Client: Which surface of the target does this nanobody cover? The target is Prp, a ribosomal processing cysteine protease from Bacillales.

Target sequence: MIQVTIYRNDNRITAFKLSGHADSGPYGYDLVCAGVSAVSIGTVNAVMTLCDADLQIEQGEDGGYLYVQIPTNAVDNIEQVQLLFEGMLVSLQSIESEYGEFIKIRTL

Starting nanobody: EVQLVESGGGVVQPGGSLRLSCAASGFTVSTVALYWYRQAAGIERELIASINGLGTTKYVDSVKGRFTISRDNSENTMYLQMNSLRAEDTGLYYCAAYALGPGSFLVELYWGQGTLVTVSS

Computed backbone of the complex, before any changes:
């Protein structure tokens, strides 16, 4: 089961956590893992390159854990950063709607 | 292979101007965040200017109105135009960029080797 946790404060995304996205599994699970990885890592790269945001990234040693947070310092282009992370969430929710047996999204 | 190579440093009198260049290879400058840092003797590197993939520029207060960051996509090169130079601008100037390295799916911050700027009479 791929676990996605979205952290919010004042209606803004402040962090997200992802686990199980690199695990081996049956064919349908592997497809969902690839999709979730592409959406999540692709969004991180876009934020860092397009929006000049210095994200704090923690990865597990086997690649099955990813924790990304926006630093507590002021972030330039915060509205653009939020748009990209909200787009990431929309994409992950679309995956969950079709493959909810393999992925679960929660907001804290 | 991702590389950044600075050039254009030198000795200049106070009030003078220099243009630094940062030639990039292994990635395209038009779509990434690019940075200029400087390091004076005995001090940590200081971020002084940035331009992101959206074209938004940012400067620290000490260089605002004097320094201009820009990029030339046709030459795959970033520039720092430095005007009204002061003695406190003396230091080693580095360019940096977020780029994808070989075999990596997450971008990383890459650095040039630095170019020396000396402002003295």

Consultant: It covers the end of a helix, the acidic loop after it and nearby residues. With each chain numbered sequentially, CDR3 lies along target Val44, Asn45, Met48 and Thr49, CDR1 meets target Thr49 and Asp52, and CDR2 reaches target Thr49, Leu50, Asp76 and Gln80. Every verdict on binding, like every structure here, is computed rather than measured.

Client: What happens on changing binder serine 104 to leucine?

Consultant: The modelled interface deteriorates. Ser104, in CDR3, has no steady target contact, and the mutant cannot be placed reliably, so contacts don't explain the loss.

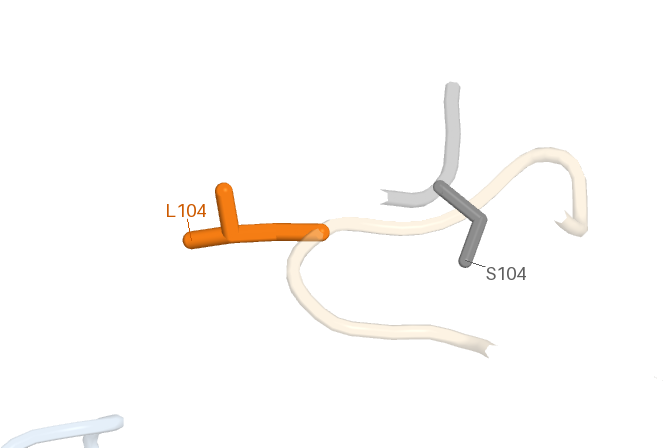
Serine 104 to leucine, overlaid on the incumbent's pose, with the old side chain gray and the new orange; target residues, blue elsewhere, are too distant to appear. The close-ups each come from a single predicted structure, whose polar contacts are dashed; some don't hold up in repeat predictions, and the text doesn't count them.

Client: And valine 107 to asparagine, in CDR3?

Consultant: Predicted binding is about the same. Both residues touch target Asn45 and bond to it through their backbone. Asparagine trades packing against target Met48 and Thr49 for a hydrogen bond to Thr49. Binder Asn52 gains a bond to target Asp52, while binder Ala33 and Tyr35 each lose one, so the changes may cancel.

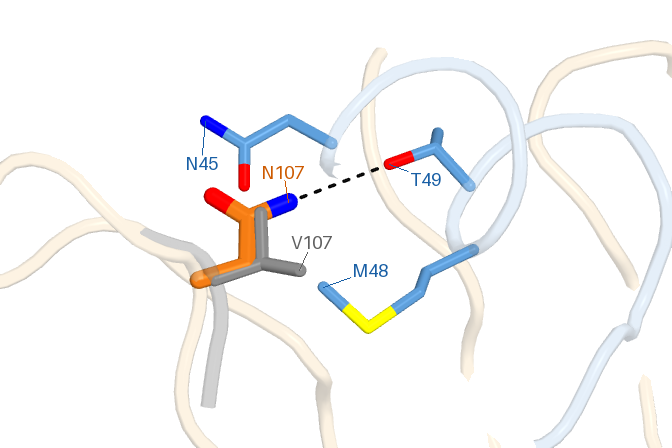
Valine 107 to asparagine, with target Asn45, Met48 and Thr49.

Client: What about tyrosine 35 to tryptophan, in CDR1?

Consultant: This mutant is predicted to bind more weakly. Tyr35 rests against target Asp52 and hydrogen-bonds to it, whereas tryptophan yields no dependable pose. Its larger ring, lacking the hydroxyl, may fit poorly there.

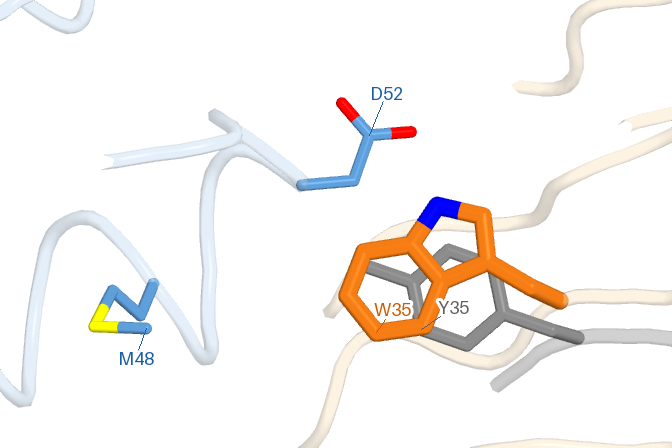
Tyrosine 35 to tryptophan, with target Met48 and Asp52.

Client: Leucine 54 to alanine, in CDR2?

Consultant: The modelled interface deteriorates. Leu54 touches target Leu50 and Gln80 and shares a backbone hydrogen bond with Leu50. The mutant's placement is uncertain, perhaps because a methyl group covers too little of that leucine.

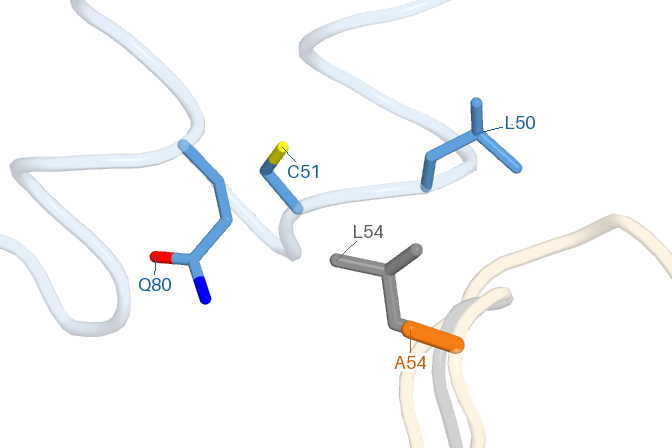
Leucine 54 to alanine, overlaid on the incumbent's pose, with target Leu50, Cys51 and Gln80.

Client: How does leucine 106 to isoleucine fare, in CDR3?

Consultant: The modelled interface holds level. Packing shifts from target Val44 to Ile57, one hydrophobic partner for another. Binder Ala33, Leu54 and Lys58 each lose a contact, at no evident cost.

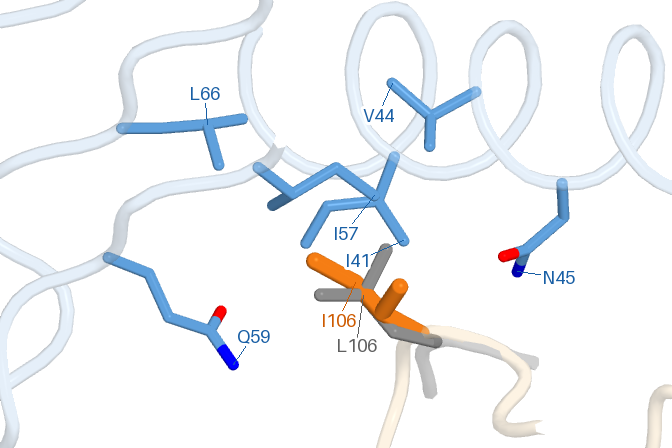
Leucine 106 to isoleucine, with target residues including Ile41, Val44 and Ile57.

Client: And its neighbour, phenylalanine 105 to tyrosine?

Consultant: Expected binding is essentially unchanged. The backbone bond to target Asn45 persists, and added packing against target Ile41 brings no clear benefit. The starting design remains the incumbent.

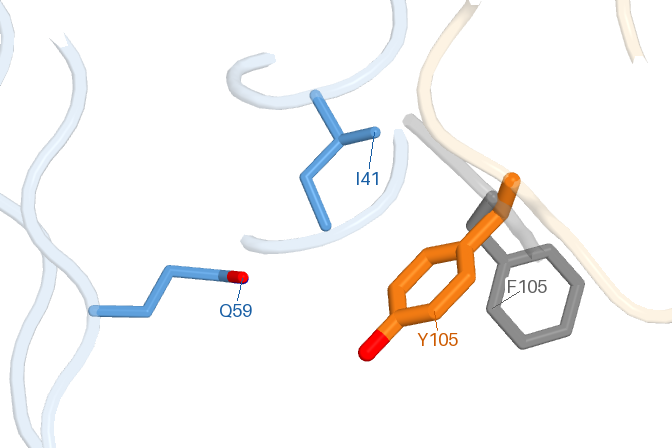
Phenylalanine 105 to tyrosine, with target Ile41 and Gln59.

Client: What does asparagine 52 to aspartate do in CDR2?

Consultant: The nanobody is predicted to bind more weakly. Its Asn52 touches target Leu50 and hydrogen-bonds to that residue's backbone, while the mutant has no reliable placement. In this background, a negative charge near target Asp52 may be unwelcome.

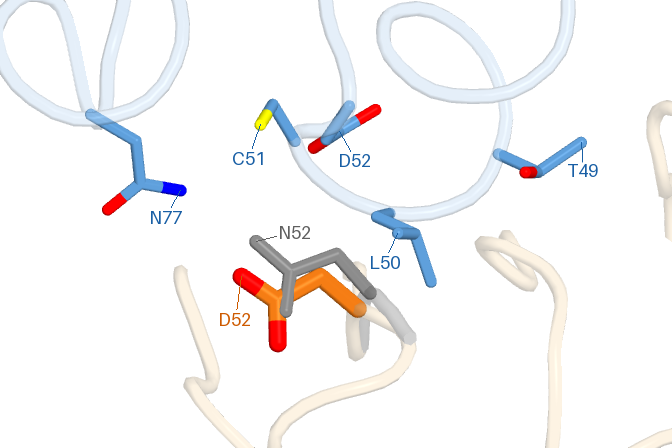
Asparagine 52 to aspartate, overlaid on the incumbent's pose, with target Leu50, Cys51 and Asp52.

Client: Tyrosine 98 to lysine, in CDR3?

Consultant: The modelled interface improves greatly, and this mutant becomes the incumbent. Tyr98 only lies against target Met48. Lysine keeps that contact and adds salt bridges to target Asp52 and Asp54. Matching the acidic loop's charge probably outweighs two losses: binder Ala33's backbone bond to target Thr49, and binder Leu54's contact with target Gln80.

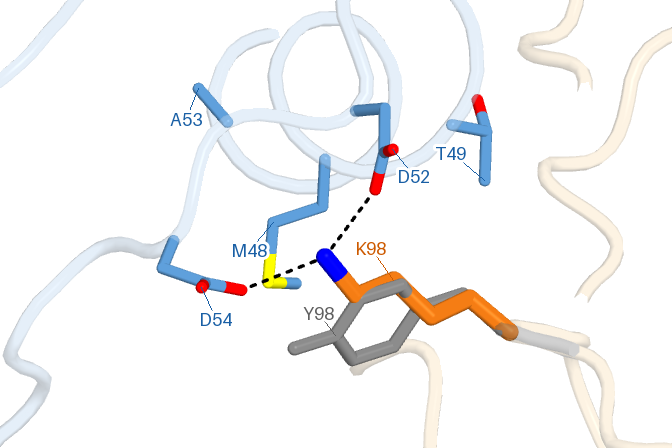
Tyrosine 98 to lysine, with target Met48, Asp52 and Asp54.

Client: What about phenylalanine 105 to glutamate, in the same loop?

Consultant: It is predicted to bind more tightly, so Glu105 joins Lys98 in the incumbent. The backbone bond to target Asn45 stays, and glutamate adds a hydrogen bond to target Gln59, whose amide suits a carboxylate. That plausibly helps, though other contacts move too. Binder Thr31 gains a backbone bond to target Thr49, binder Leu106 shifts from target Val44 to Ile57, and Lys98 leaves target Met48.

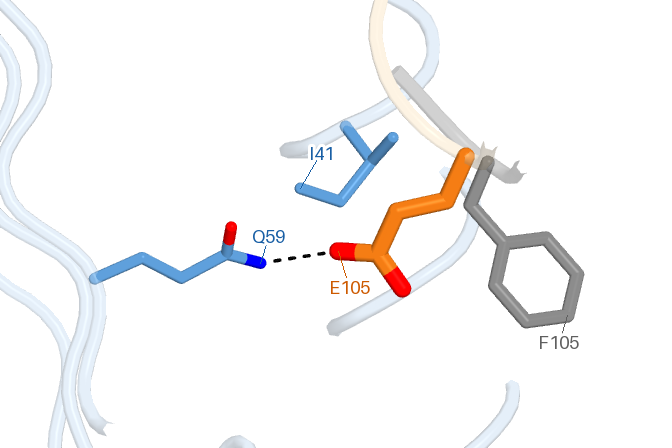
Phenylalanine 105 to glutamate, with target Ile41 and Gln59.

Client: And tyrosine 35 to histidine, in CDR1?

Consultant: The modelled interface improves, and the mutation is carried forward. Like tyrosine, histidine touches and hydrogen-bonds to target Asp52. Binder Lys98 now also bonds to the backbone of target Asp52 and Ala53. The smaller ring may leave it room to settle, which would fit the weaker prediction for tryptophan.

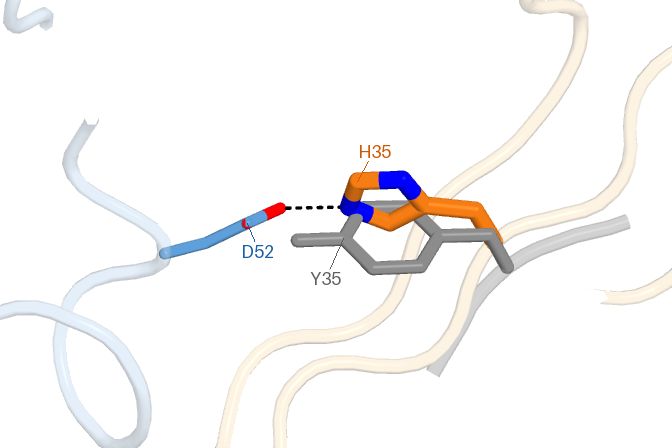
Tyrosine 35 to histidine, with target Asp52.

Client: How about leucine 54 to phenylalanine, in CDR2?

Consultant: Predicted binding hardly moves, so leucine stays. The ring still covers target Leu50 and reaches target Gln80, but the backbone bond to Leu50 goes. Given the alanine result, hydrophobic bulk seems to matter more than exact shape.

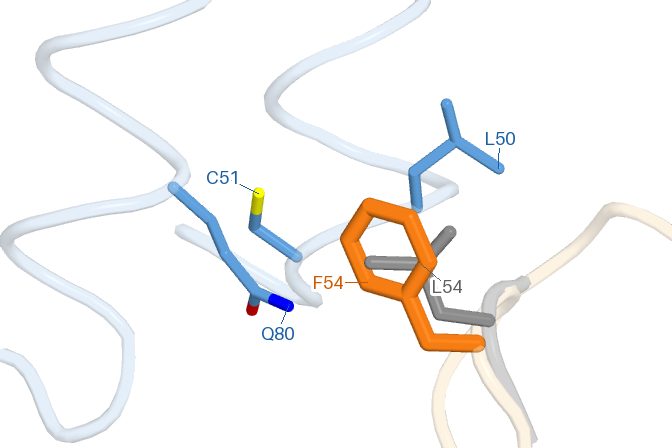
Leucine 54 to phenylalanine, with target Leu50, Cys51 and Gln80.

Client: Serine 50 to asparagine, also in CDR2?

Consultant: The modelled interface is on a par with the incumbent's. Serine only grazes target Asp52, whereas asparagine hydrogen-bonds to it. With binder His35 and Lys98 already there, another partner may add little.

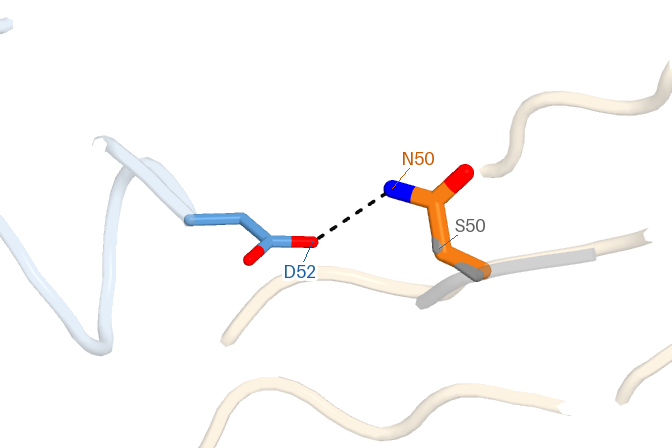
Serine 50 to asparagine, with target Asp52.

Client: What follows from valine 107 to proline, in CDR3?

Consultant: The mutant is predicted to bind more weakly. Proline preserves the packing against target Asn45, Met48 and Thr49 but loses the backbone hydrogen bond to Asn45. Its lack of a backbone NH is the likely cause.

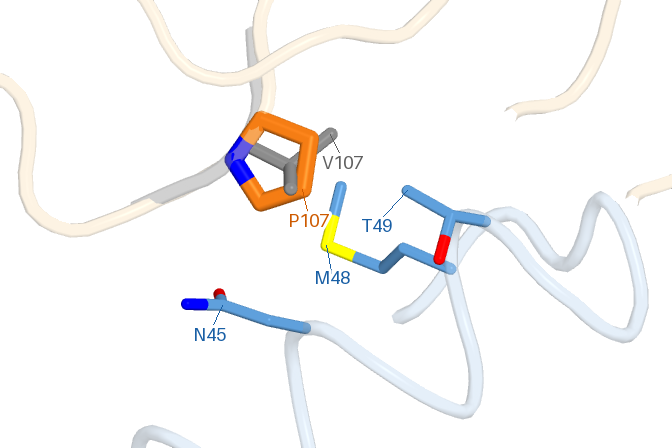
Valine 107 to proline, with target Asn45, Met48 and Thr49.

Client: And asparagine 52 to leucine, in CDR2?

Consultant: The modelled interface deteriorates sharply. Leucine still touches target Asp52, but loses the bond to target Leu50 and the packing against Leu50 and Cys51. Binder Gly53, Leu54 and Lys98 each lose a bond to the target's backbone, although binder Ala33 regains one. A bulkier, nonpolar side chain probably unseats CDR2 from the helix end.

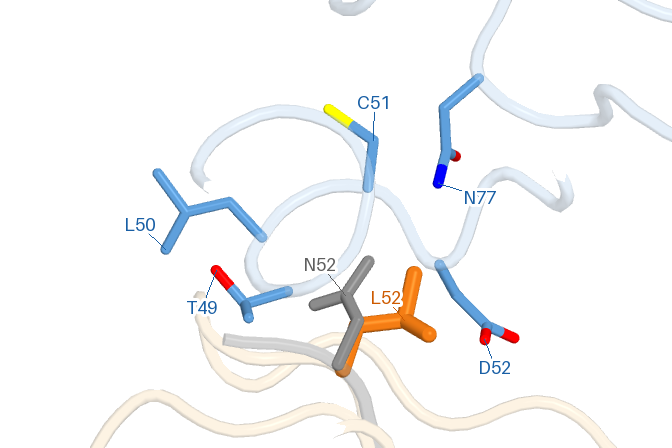
Asparagine 52 to leucine, with target Thr49, Leu50, Cys51 and Asp52.

Client: Valine 107 to leucine, in CDR3?

Consultant: Predicted binding is weaker. Leucine keeps the contacts with target Asn45 and Met48 but leaves Thr49. Binder Leu106 regains target Val44, yet CDR2 loses its contact with target Cys51 and backbone bonds to Leu50. The longer side chain may nudge the nanobody out of position.

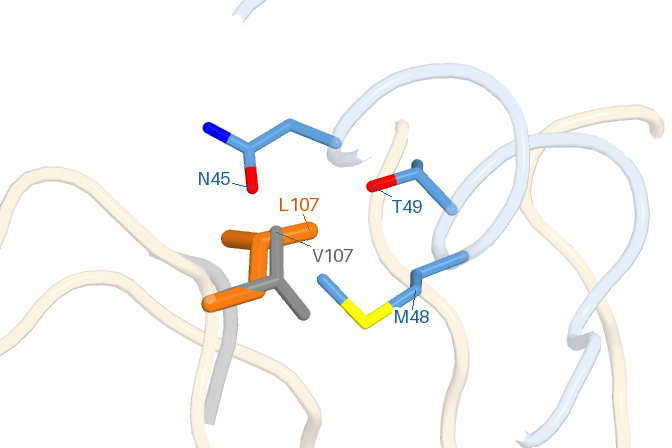
Valine 107 to leucine, with target Asn45, Met48 and Thr49.

Client: What does binder asparagine 52 to aspartate do in the present incumbent?

Consultant: The modelled interface is about the same, and asparagine stays. Aspartate keeps the packing against target Leu50, Cys51 and Asp52 without the bond to Leu50, so that bond appears dispensable here. Binder Lys98 might now offset the charge, but three mutations separate this background from the one where aspartate does harm, so the cause is uncertain.

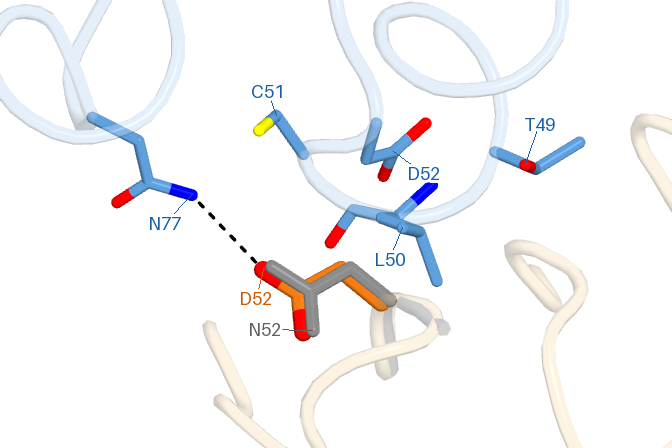
Asparagine 52 to aspartate, with target Leu50, Cys51 and Asp52.

Client: And leucine 106 to phenylalanine, in CDR3?

Consultant: Expected binding stays level, and the incumbent stands. Leucine touches target Ile41 and Ile57, and the ring adds Val44, Met48, Gln59 and Leu66. The contacts don't explain why this wider coverage earns nothing.

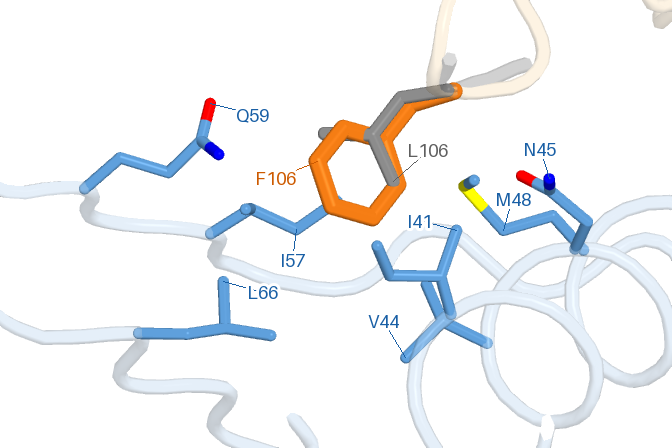
Leucine 106 to phenylalanine, with target residues including Ile41, Val44, Met48 and Ile57.

Client: Which design comes out best overall?

Consultant: The one combining tyrosine 98 to lysine, phenylalanine 105 to glutamate and tyrosine 35 to histidine. It is predicted to bind far more tightly than the start, with a confidently modelled interface.

Final nanobody: EVQLVESGGGVVQPGGSLRLSCAASGFTVSTVALHWYRQAAGIERELIASINGLGTTKYVDSVKGRFTISRDNSENTMYLQMNSLRAEDTGLYYCAAKALGPGSELVELYWGQGTLVTVSS

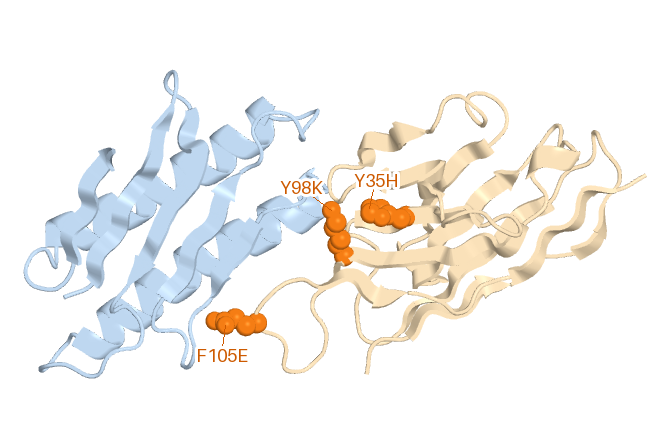
The final complex, with the target pale blue, the binder pale orange and side chains that differ from the start as orange spheres.

Client: So what does this target want from a binder?

Consultant: The predictions favor, above all, a positive charge at binder position 98, facing target Asp52 and Asp54. They also favor a compact hydrogen-bonding ring at 35 and glutamate at 105, reaching target Gln59. CDR2 holds the helix end through backbone bonds and does best with a small polar residue at 52 and a sizeable hydrophobic one at 54. Binder position 107 suits a compact residue whose backbone can bond to target Asn45, while 106 accepts leucine, isoleucine or phenylalanine.

On the binder, the predictions argue against tryptophan at 35, leucine at 52 or 104, alanine at 54, and proline or leucine at 107. Aspartate at 52 is a risk that depends on the rest of the design.